Fitting a minibinder to a Thermodesulfatator methyltransferase

A phenylalanine sits on a loop of our target, the methylated-DNA--[protein]-cysteine S-methyltransferase of Thermodesulfatator, and two helices of an 87-residue minibinder gather around its ring. None of these binders has been made or assayed; structures and outcomes alike are computed.

The target sequence: MKFFKGHFSCGGLFFTALLDREGRLWHLNFKAFPEASFLRRLKRHFSSVEFTAAPASLLASLEKEIASYLTGRNKVPNFPYVLLGTPFERQVWQAASQVPYGEVRSYGWLARTIGRPRAYRAVGQALARNPVPILVPCHRIVGTRGLTGFSQGLAIKRRLLQLEGALSQ

The starting binder: SKEKEKFEKLKKEMEKKMLKKLDKLQKKYYKSGDVKKARLEMDKYIDEEFDKAKDDFDSKDLNNFMLDVMIEIYERLEKFFEELEAQ

Computed backbone of the complex, before any changes:
């Protein structure tokens, strides 16, 4: 399996992206490198994995969607993506995608939504493995006792929620 | 067996190159604290060295081996840069 790897900066944030040859996003993070945990997921799924530099036009297309979101101009960023995960993880990520811009929901709400009302810890673990943050808005799922859990760090989660007007002050 | 020895030698050489490059980047960017430039230079270096290794070897077994090395390197880099950013 061949992946395009690229980097871009927008909104004062730095991004690393993995895309397939069809231009679909498989991994997005706020670091300079692909996450080692995600690379293990690829290794488990594919017999062979290769990386090459992403075409500049493809990266520019992704950067434009993310930048429009980060500036507040686009509340529903739209870019083709693939969700590599277990059936349970995909249910969690799809339910998280139902939360509108500027709104938050609890881990309990998400667990009930997928028909697994006792699975709030497992929901949290699935959200931490979200391969495409922002496009799948896992930052909109919050704890009832405060801001908890986010694969890319609580500072980034707080910033995204503040951008959306979902956190006071 | 000889192929395994060749891959292990390549792994050790790649790890040594990566550690040497990290030491240079730390010295270059320590005072400025420009972690983003250091991250970009390191990622570019990783790509260049992996491309060179691919030119010497053309097999699926090499690609899987290089992925294992890449995973180990990125784990070390995540920790290194997190500590650098915390300064």
């Amino acid at each position: 399996m061949k992946f395009f790897k690229g980097h871009f900066s927008c909104g004062g944030l730095f991004f690393t992206a993995l895309l397939d040859r069809e231009g679909r996003l498989w991994h997005l993070n706020f670091k300079a490198f692909p996450e080692a945990s995600f690379l293990r997921r690829l290794k488990r799924h594919f017999s062979s994995v290769e990386f090459t530099a992403a075409p500049a036009s493809l990266l520019a297309s992704l950067e434009k969607e993310i930048a429009s979101y980060l500036t507040g101009r686009n509340k529903v960023p739209n870019f083709p993506y693939v969700l590599l995960g277990t059936p349970f993880e995909r249910q969690v990520w799809q339910a998280a995608s139902q939360v509108p811009y500027g709104e938050v929901r609890s881990y309990g709400w998400l667990a009930r939504t997928i028909g697994r009302p006792r699975a709030y810890r497992a929901v949290g673990q699935a959200l931490a493995r979200n391969p495409v943050p922002i496009l799948v808005p896992c930052h909109r799922i919050v704890g009832t006792r405060g801001l908890t859990g986010f694969s890319q760090g609580l500072a980034i989660k707080r910033r995204l929620l503040q951008l959306e007007g979902a956190l006071s002050q | 067996s000889k192929e395994k020895e060749k891959f292990e030698k390549l792994k050790k050489e790649m790890e040594k190159k990566m550690l040497k490059k990290l030491d240079k980047l730390q010295k270059k960017y320590y005072k400025s604290g420009d972690v983003k430039k250091a991250r970009l230079e390191m990622d570019k270096y990783i790509d260049e060295e992996f491309d060179k290794a691919k030119d010497d070897f053309d097999s699926k077994d090499l690609n899987n081996f290089m992925l294992d090395v890449m995973i180990e390197i990125y784990e070390r880099l995540e920790k290194f840069f997190e500590e650098l950013e915390a300064q």

That ring is target Phe33. Beyond it, binder helix 2 meets target Lys5, His7 and Phe14, while helix 3 follows the target's Ala36 to Lys43 helix and Ser48 to Phe51 strand. Every substitution is in the binder, and each trial is compared with the working design, the best so far.

Leu67, Ile71 and Leu77 line binder helix 3. The first touches target Lys43, Val49 and Phe51, the second Leu39 and Arg40, and the third Phe33. Is p.Leu67Val/p.Ile71Arg/p.Leu77Arg predicted to bind worse than the start?

Result: Yes, far worse. No reliable pose emerges. Putting charges against greasy surfaces is a plausible cause, but no single substitution can be blamed.

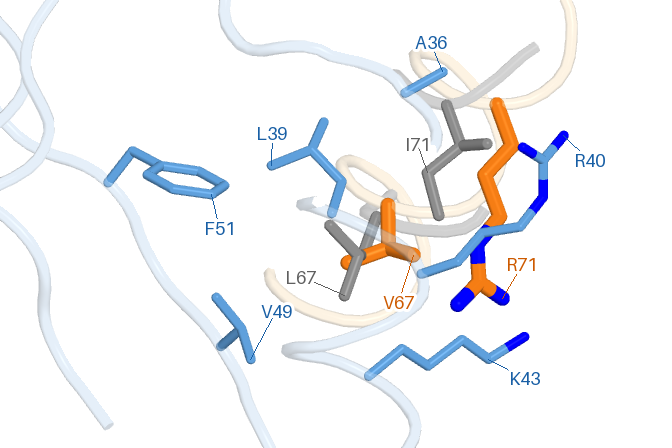
Here p.Leu67Val/p.Ile71Arg is overlaid on the earlier pose near target Leu39, Arg40 and Phe51, with old side chains gray, new ones orange and target residues blue. Dashes in these pictures mark polar contacts in a single prediction; the discussion ignores those that don't recur across predictions.

Binder Lys36, on helix 2, only grazes target Gly12. After p.Lys36Asn, is the binder expected to bind more or less avidly?

Result: Much more avidly, it seems, and this becomes the working design. Asn36 rests against target Phe14, and binder Arg39 and Leu67 gain contacts, though a few others fade. A shorter, neutral side chain may let helix 2 settle more comfortably.

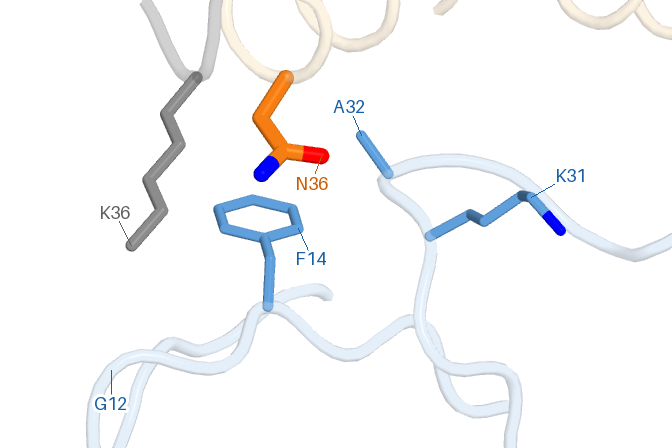
The p.Lys36Asn substitution appears beside target Gly12, Phe14, Lys31 and Ala32.

Binder Tyr74, on helix 3, lies against target Phe33, Pro34 and Leu39. What's the predicted binding outcome of p.Tyr74Phe?

Result: A large reduction, with no dependable pose. Only a hydroxyl is removed, and its initial hydrogen bond to target Lys5 is already absent from the working design, so the contacts leave this unexplained.

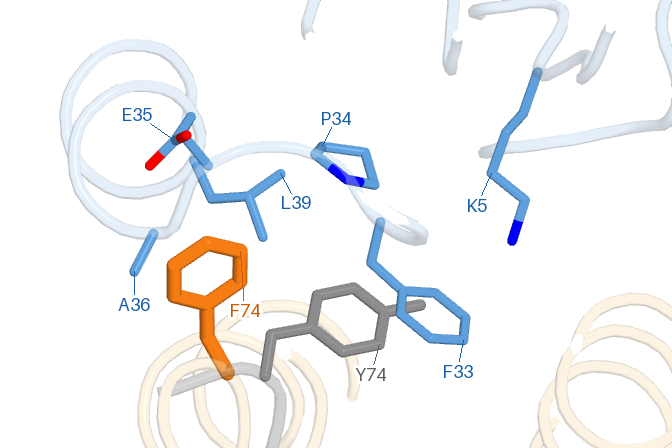
Target Lys5, Phe33, Pro34 and Leu39 frame p.Tyr74Phe.

Binder Leu40, on helix 2, touches target His7. On helix 3, Ile71 meets target Leu39 and Arg40, while Glu78 pairs with target Lys31 and touches Phe33. Should p.Leu40Val/p.Ile71Leu/p.Glu78Ala go into affinity maturation?

Result: No; it seems to undermine predicted binding badly. All three positions still touch the target, but the salt bridge is gone and binder Tyr74 leaves target Pro34. This trial cannot apportion the damage.

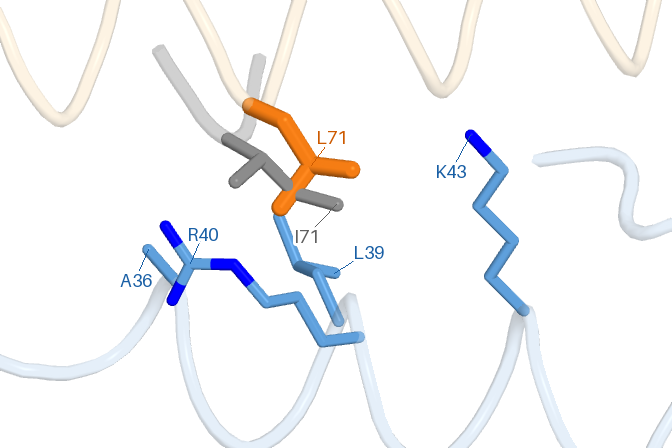
The p.Ile71Leu substitution is drawn with target Ala36, Leu39, Arg40 and Lys43.

Binder Ile71 offers a hydrocarbon surface to target Leu39 and Arg40. Is p.Ile71Lys predicted to strengthen or weaken binding?

Result: Predicted to weaken it greatly. The binder adopts a different pose, in which Lys71 has no lasting partner. A positive charge probably sits poorly between a leucine and an arginine.

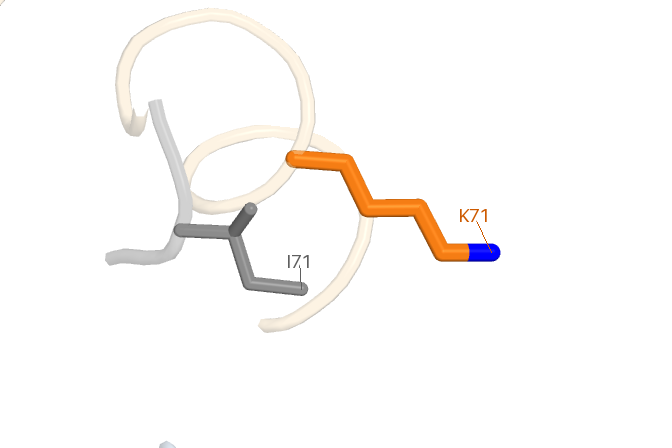
For p.Ile71Lys, the old binder is overlaid on the new pose, with no target residue near enough to draw.

Leucine would keep binder position 71 hydrophobic against those same two neighbours. Is p.Ile71Leu alone modelled to bind worse than the working design?

Result: Yes, far worse. Leu71 touches target Ala36 and Arg40 but misses Leu39. It retains that contact in the earlier triple substitution, which also fares badly, so isoleucine's shape, branched close to the backbone, may matter more than any one contact.

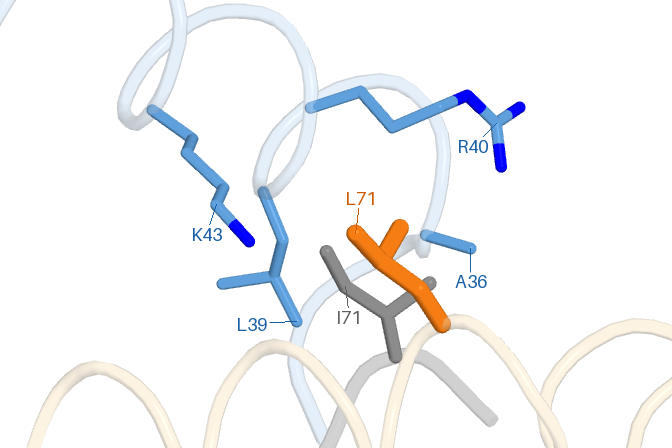
Target Ala36, Leu39, Arg40 and Lys43 surround p.Ile71Leu.

Binder Met66, on helix 3, makes no consistent contact with the target. After p.Met66Lys, is modelled binding more or less avid?

Result: Much more avid, it seems, and Lys66 joins the working design. It merely brushes target Phe51, but binder Asn36 now nestles against target Ala32 and hydrogen-bonds to its backbone. The benefit may be indirect, since the lysine's own contact hardly explains it.

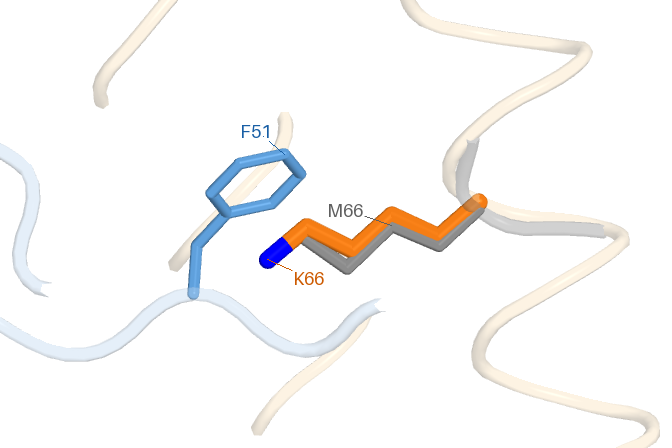
The p.Met66Lys substitution is shown with target Phe51.

Binder Tyr74 still covers target Phe33, Pro34 and Leu39. What's the computed outcome of removing its ring with p.Tyr74Ala?

Result: No meaningful shift, so the working design stands. Ala74 touches target Phe33 and Ala36, and binder Ile46 and Ile73 reach Phe33 too, while binder Glu78 loses its salt bridge. The new packing may compensate for the ring, which is evidently dispensable.

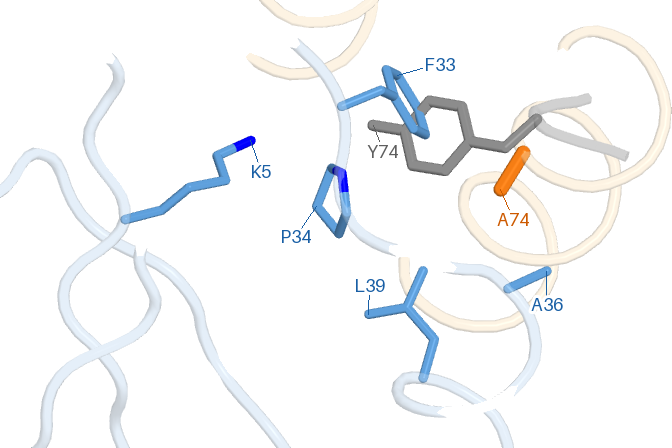
This view shows p.Tyr74Ala among target Phe33, Pro34, Ala36 and Leu39.

Binder Ser59, early in helix 3, has no regular partner on the target. Does p.Ser59Lys belong in affinity maturation?

Result: Optional; predicted binding seems unaffected, and the working design stays. Lys59 forms a salt bridge with target Glu50 but also approaches target Lys2, so attraction and repulsion may cancel.

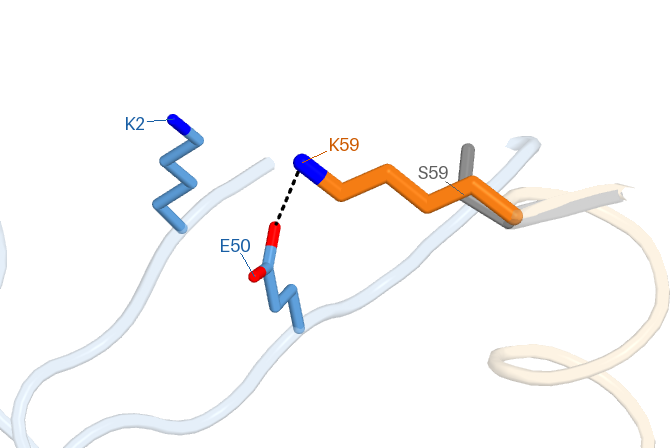
Target Lys2 and Glu50 accompany p.Ser59Lys.

Binder Asn36 holds target Phe14 and Ala32, binder Leu40 touches target His7, and Asn64 on helix 3 hydrogen-bonds to the backbone of target Ser47. Is p.Asn36Thr/p.Leu40Phe/p.Asn64Ser predicted to strengthen or weaken binding?

Result: Predicted to weaken it. Contacts with target Phe14 and His7 survive, but both backbone hydrogen bonds disappear. Threonine and serine may lack asparagine's reach, though neither is tested alone.

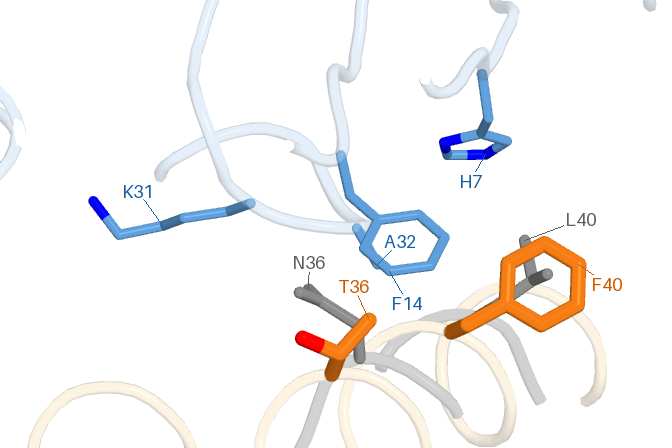
The p.Asn36Thr/p.Leu40Phe pair appears with target His7, Phe14, Lys31 and Ala32.

Binder Glu15 lies off the interface on helix 1. On helix 3, Asn63 touches target Val49 and Glu50, and Tyr74 touches target Phe33, Pro34 and Leu39. Is p.Glu15Arg/p.Asn63Lys/p.Tyr74Ala expected to bind worse than the working design?

Result: No, they're comparable, and nothing is carried forward. Arg15 finds no partner, Ala74 behaves much as before, and Lys63 pairs with target Glu50. Surface salt bridges often add little because water competes for the charges, which may apply here.

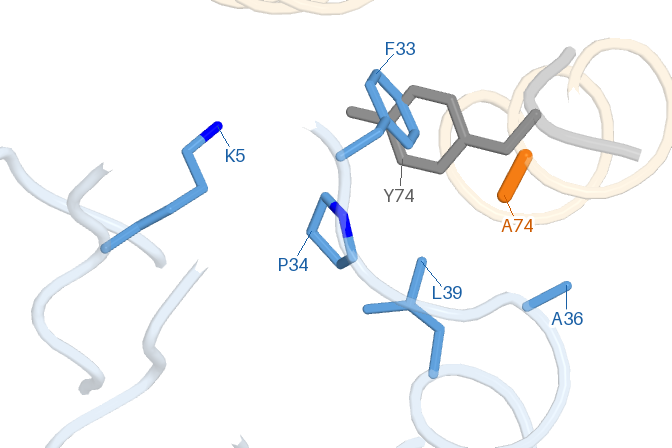
The p.Tyr74Ala substitution is drawn against target Phe33, Pro34, Ala36 and Leu39.

Binder Leu10, also on helix 1, has no stable contact with the target. After p.Leu10Phe, is predicted binding more or less avid?

Result: Apparently neither; it looks unchanged, and leucine stays. Phe10 does not engage the target either, which probably explains the indifference.

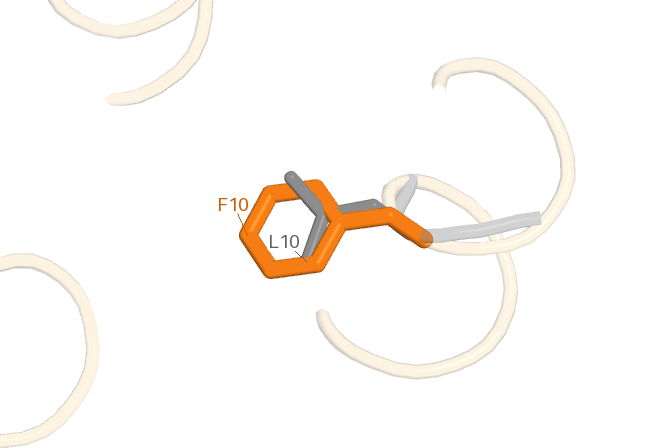
The p.Leu10Phe substitution is shown with no target residue in drawing range.

Back on helix 3, binder Asn63 leans on target Val49 and Glu50. What does p.Asn63Asp do to computed binding?

Result: No meaningful shift, and asparagine stays. Asp63 touches target Glu50 despite their like charges, while binder Lys60 and Asn64 pick up target Ser48. With either charge tolerated, position 63 seems to contribute little electrostatically.

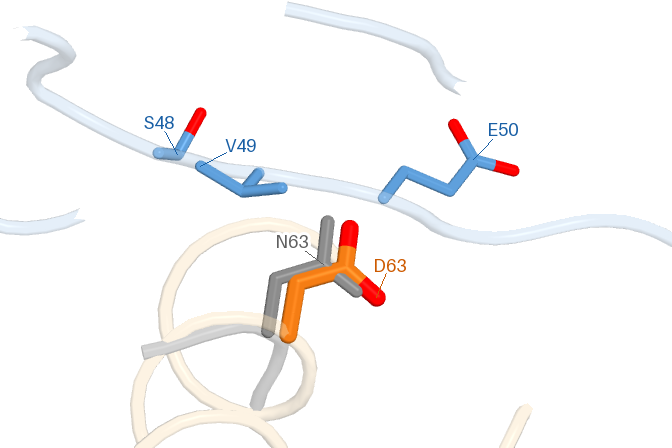
Target Ser48, Val49 and Glu50 lie beside p.Asn63Asp.

Binder Arg39, on helix 2, stretches along target Lys31, Ala32 and Phe33. On helix 3, Asn63 meets target Val49 and Glu50, and Met70 spans target Leu39 and Phe51. Should p.Arg39Asp/p.Asn63Leu/p.Met70Tyr go forward?

Result: No; it is predicted to undermine binding. Asp39 turns to target Lys5 and His7, Leu63 touches target Ser48 and Glu50, and Tyr70 keeps only target Phe51. Binder Asn36 and Asp43 lose their hydrogen bonds to target Ala32 and His7, respectively. Together, these losses may outweigh the new pairings.

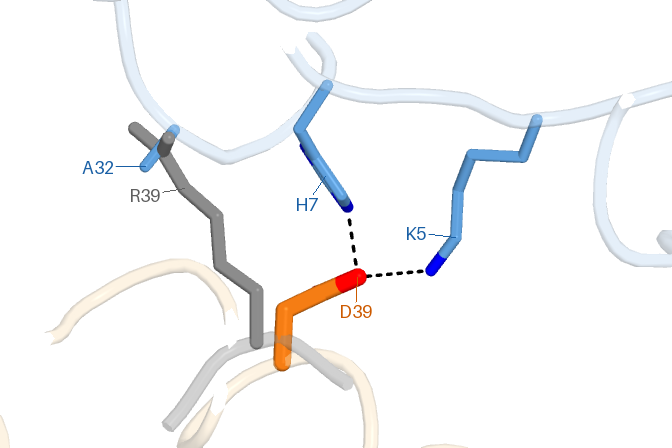
With the old binder overlaid on the new pose, p.Arg39Asp appears near target Lys5, His7 and Ala32.

Binder Arg39 follows the target's Phe33 loop, while binder Met70 and Ile71 share target Leu39. Is p.Arg39Glu/p.Met70Trp/p.Ile71Trp predicted to strengthen or weaken binding?

Result: Predicted to weaken it severely, leaving no trustworthy pose. Adjacent tryptophans may overcrowd the hydrophobic patch, although the charge reversal could also contribute.

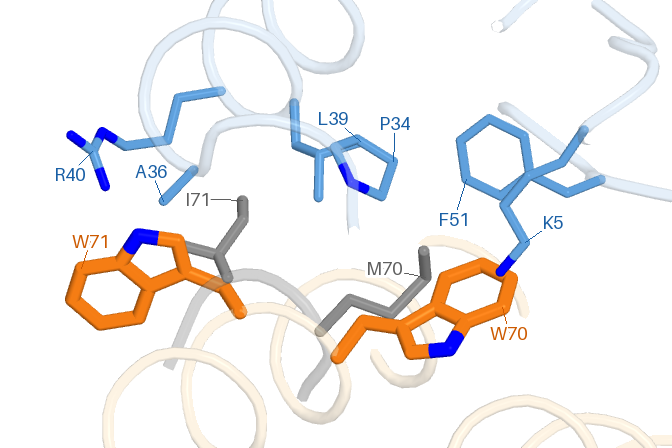
The p.Met70Trp/p.Ile71Trp pair is shown with target Ala36, Leu39, Arg40 and Phe51.

Toward opposite ends of helix 3, binder Ser59 and Phe81 lack firm target contacts in the working design. Between them, Tyr74 rests on target Phe33, Pro34 and Leu39. Is p.Ser59Lys/p.Tyr74Ala/p.Phe81Glu predicted to bind worse?

Result: No, better, and all three enter the working design. Lys59 and Glu81 form salt bridges with target Glu50 and Lys31, the latter released by binder Glu78. Ala74 touches target Phe33 and Ala36. The first two substitutions are neutral alone, which points to Glu81 or the combination, but Glu81 is never isolated.

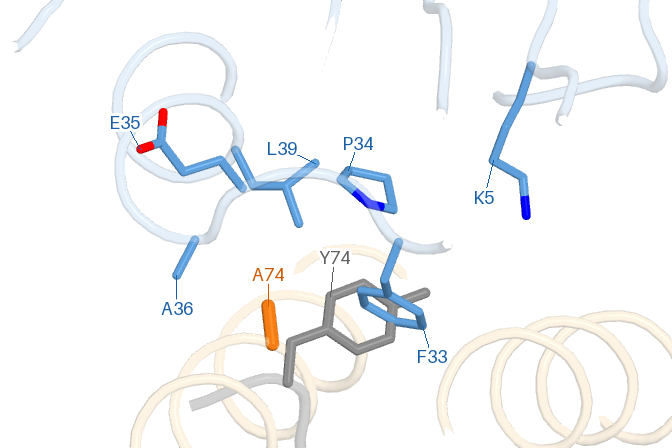
Target Phe33, Pro34, Glu35, Ala36 and Leu39 are drawn around p.Tyr74Ala.

Binder Glu75, on helix 3, forms a salt bridge with target Arg40. After p.Glu75Asp, should we expect more or less avid binding?

Result: Apparently neither; modelled binding looks unchanged, and glutamate stays. The shorter Asp75 keeps the bridge, suggesting that either acid can reach.

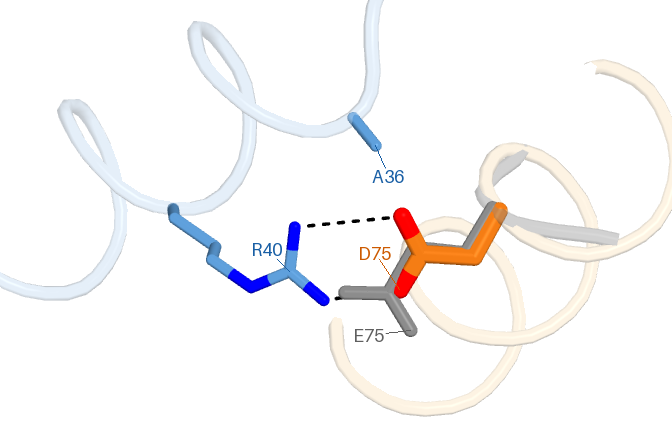
The p.Glu75Asp substitution sits beside target Ala36 and Arg40.

Binder Asn36 contacts target Phe14 and Ala32, binder Met70 spans target Leu39 and Phe51, and binder Ala74 meets target Phe33 and Ala36. What's the predicted outcome of p.Asn36Ala/p.Met70Ile/p.Ala74Phe?

Result: A large reduction. Ala36 in the binder only skims target Ala32, Ile70 loses target Leu39, and Phe74 touches only target Phe33, which binder Asp43 and Ile46 now miss. Phe74 is a suspect given its earlier showing, but all three changes may contribute.

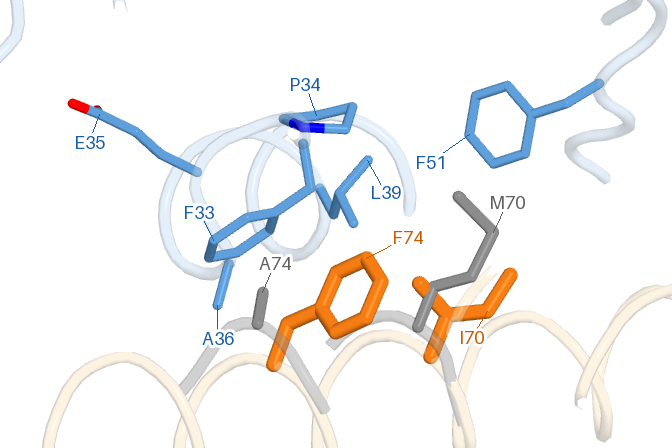
The p.Ala74Phe/p.Met70Ile pair appears with target Phe33, Ala36, Leu39 and Phe51.

The best design overall carries p.Lys36Asn/p.Ser59Lys/p.Met66Lys/p.Tyr74Ala/p.Phe81Glu. It is predicted to bind far better than the start, with a confidently modelled interface.

Its sequence: SKEKEKFEKLKKEMEKKMLKKLDKLQKKYYKSGDVNKARLEMDKYIDEEFDKAKDDFDKKDLNNFKLDVMIEIAERLEKFEEELEAQ

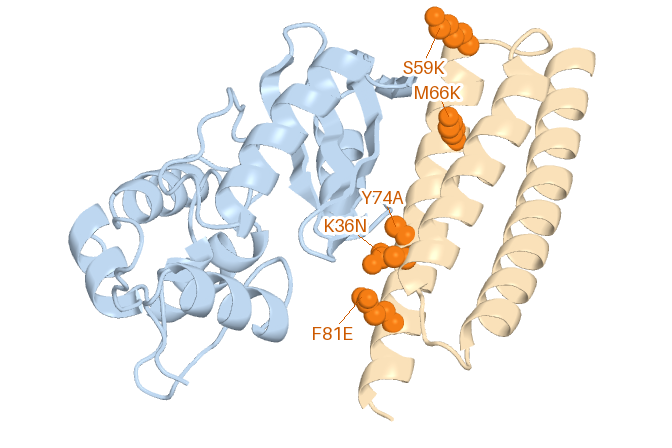
The whole final complex shows the target in pale blue and the binder in pale orange, with side chains that differ from the start as orange spheres.

So what does this target want? The predictions favor a closely fitted hydrophobic centre, with binder Leu67, Met70 and Ile71 covering the patch around target Leu39 and Phe51. Position 71 is demonstrably choosy, rejecting even leucine. Target Phe33 is enclosed by binder Arg39, Asp43, Ile46, Ile73, Ala74 and Leu77, and position 74 accepts alanine or tyrosine.

Around that centre, they favor asparagine at binder position 36, and perhaps 64, for hydrogen bonds to the target backbone, along with lysine at 66 for less obvious reasons. Binder acids face the target's bases: Asp43 and Asp47 at Lys5, Asp68 at Lys43, Glu75 or Asp75 at Arg40, and Glu81 at Lys31. Binder positions 10, 59 and 63 look forgiving. The predictions argue against phenylalanine at 74, charge or extra bulk in the hydrophobic centre, and combinations that give up the backbone hydrogen bonds.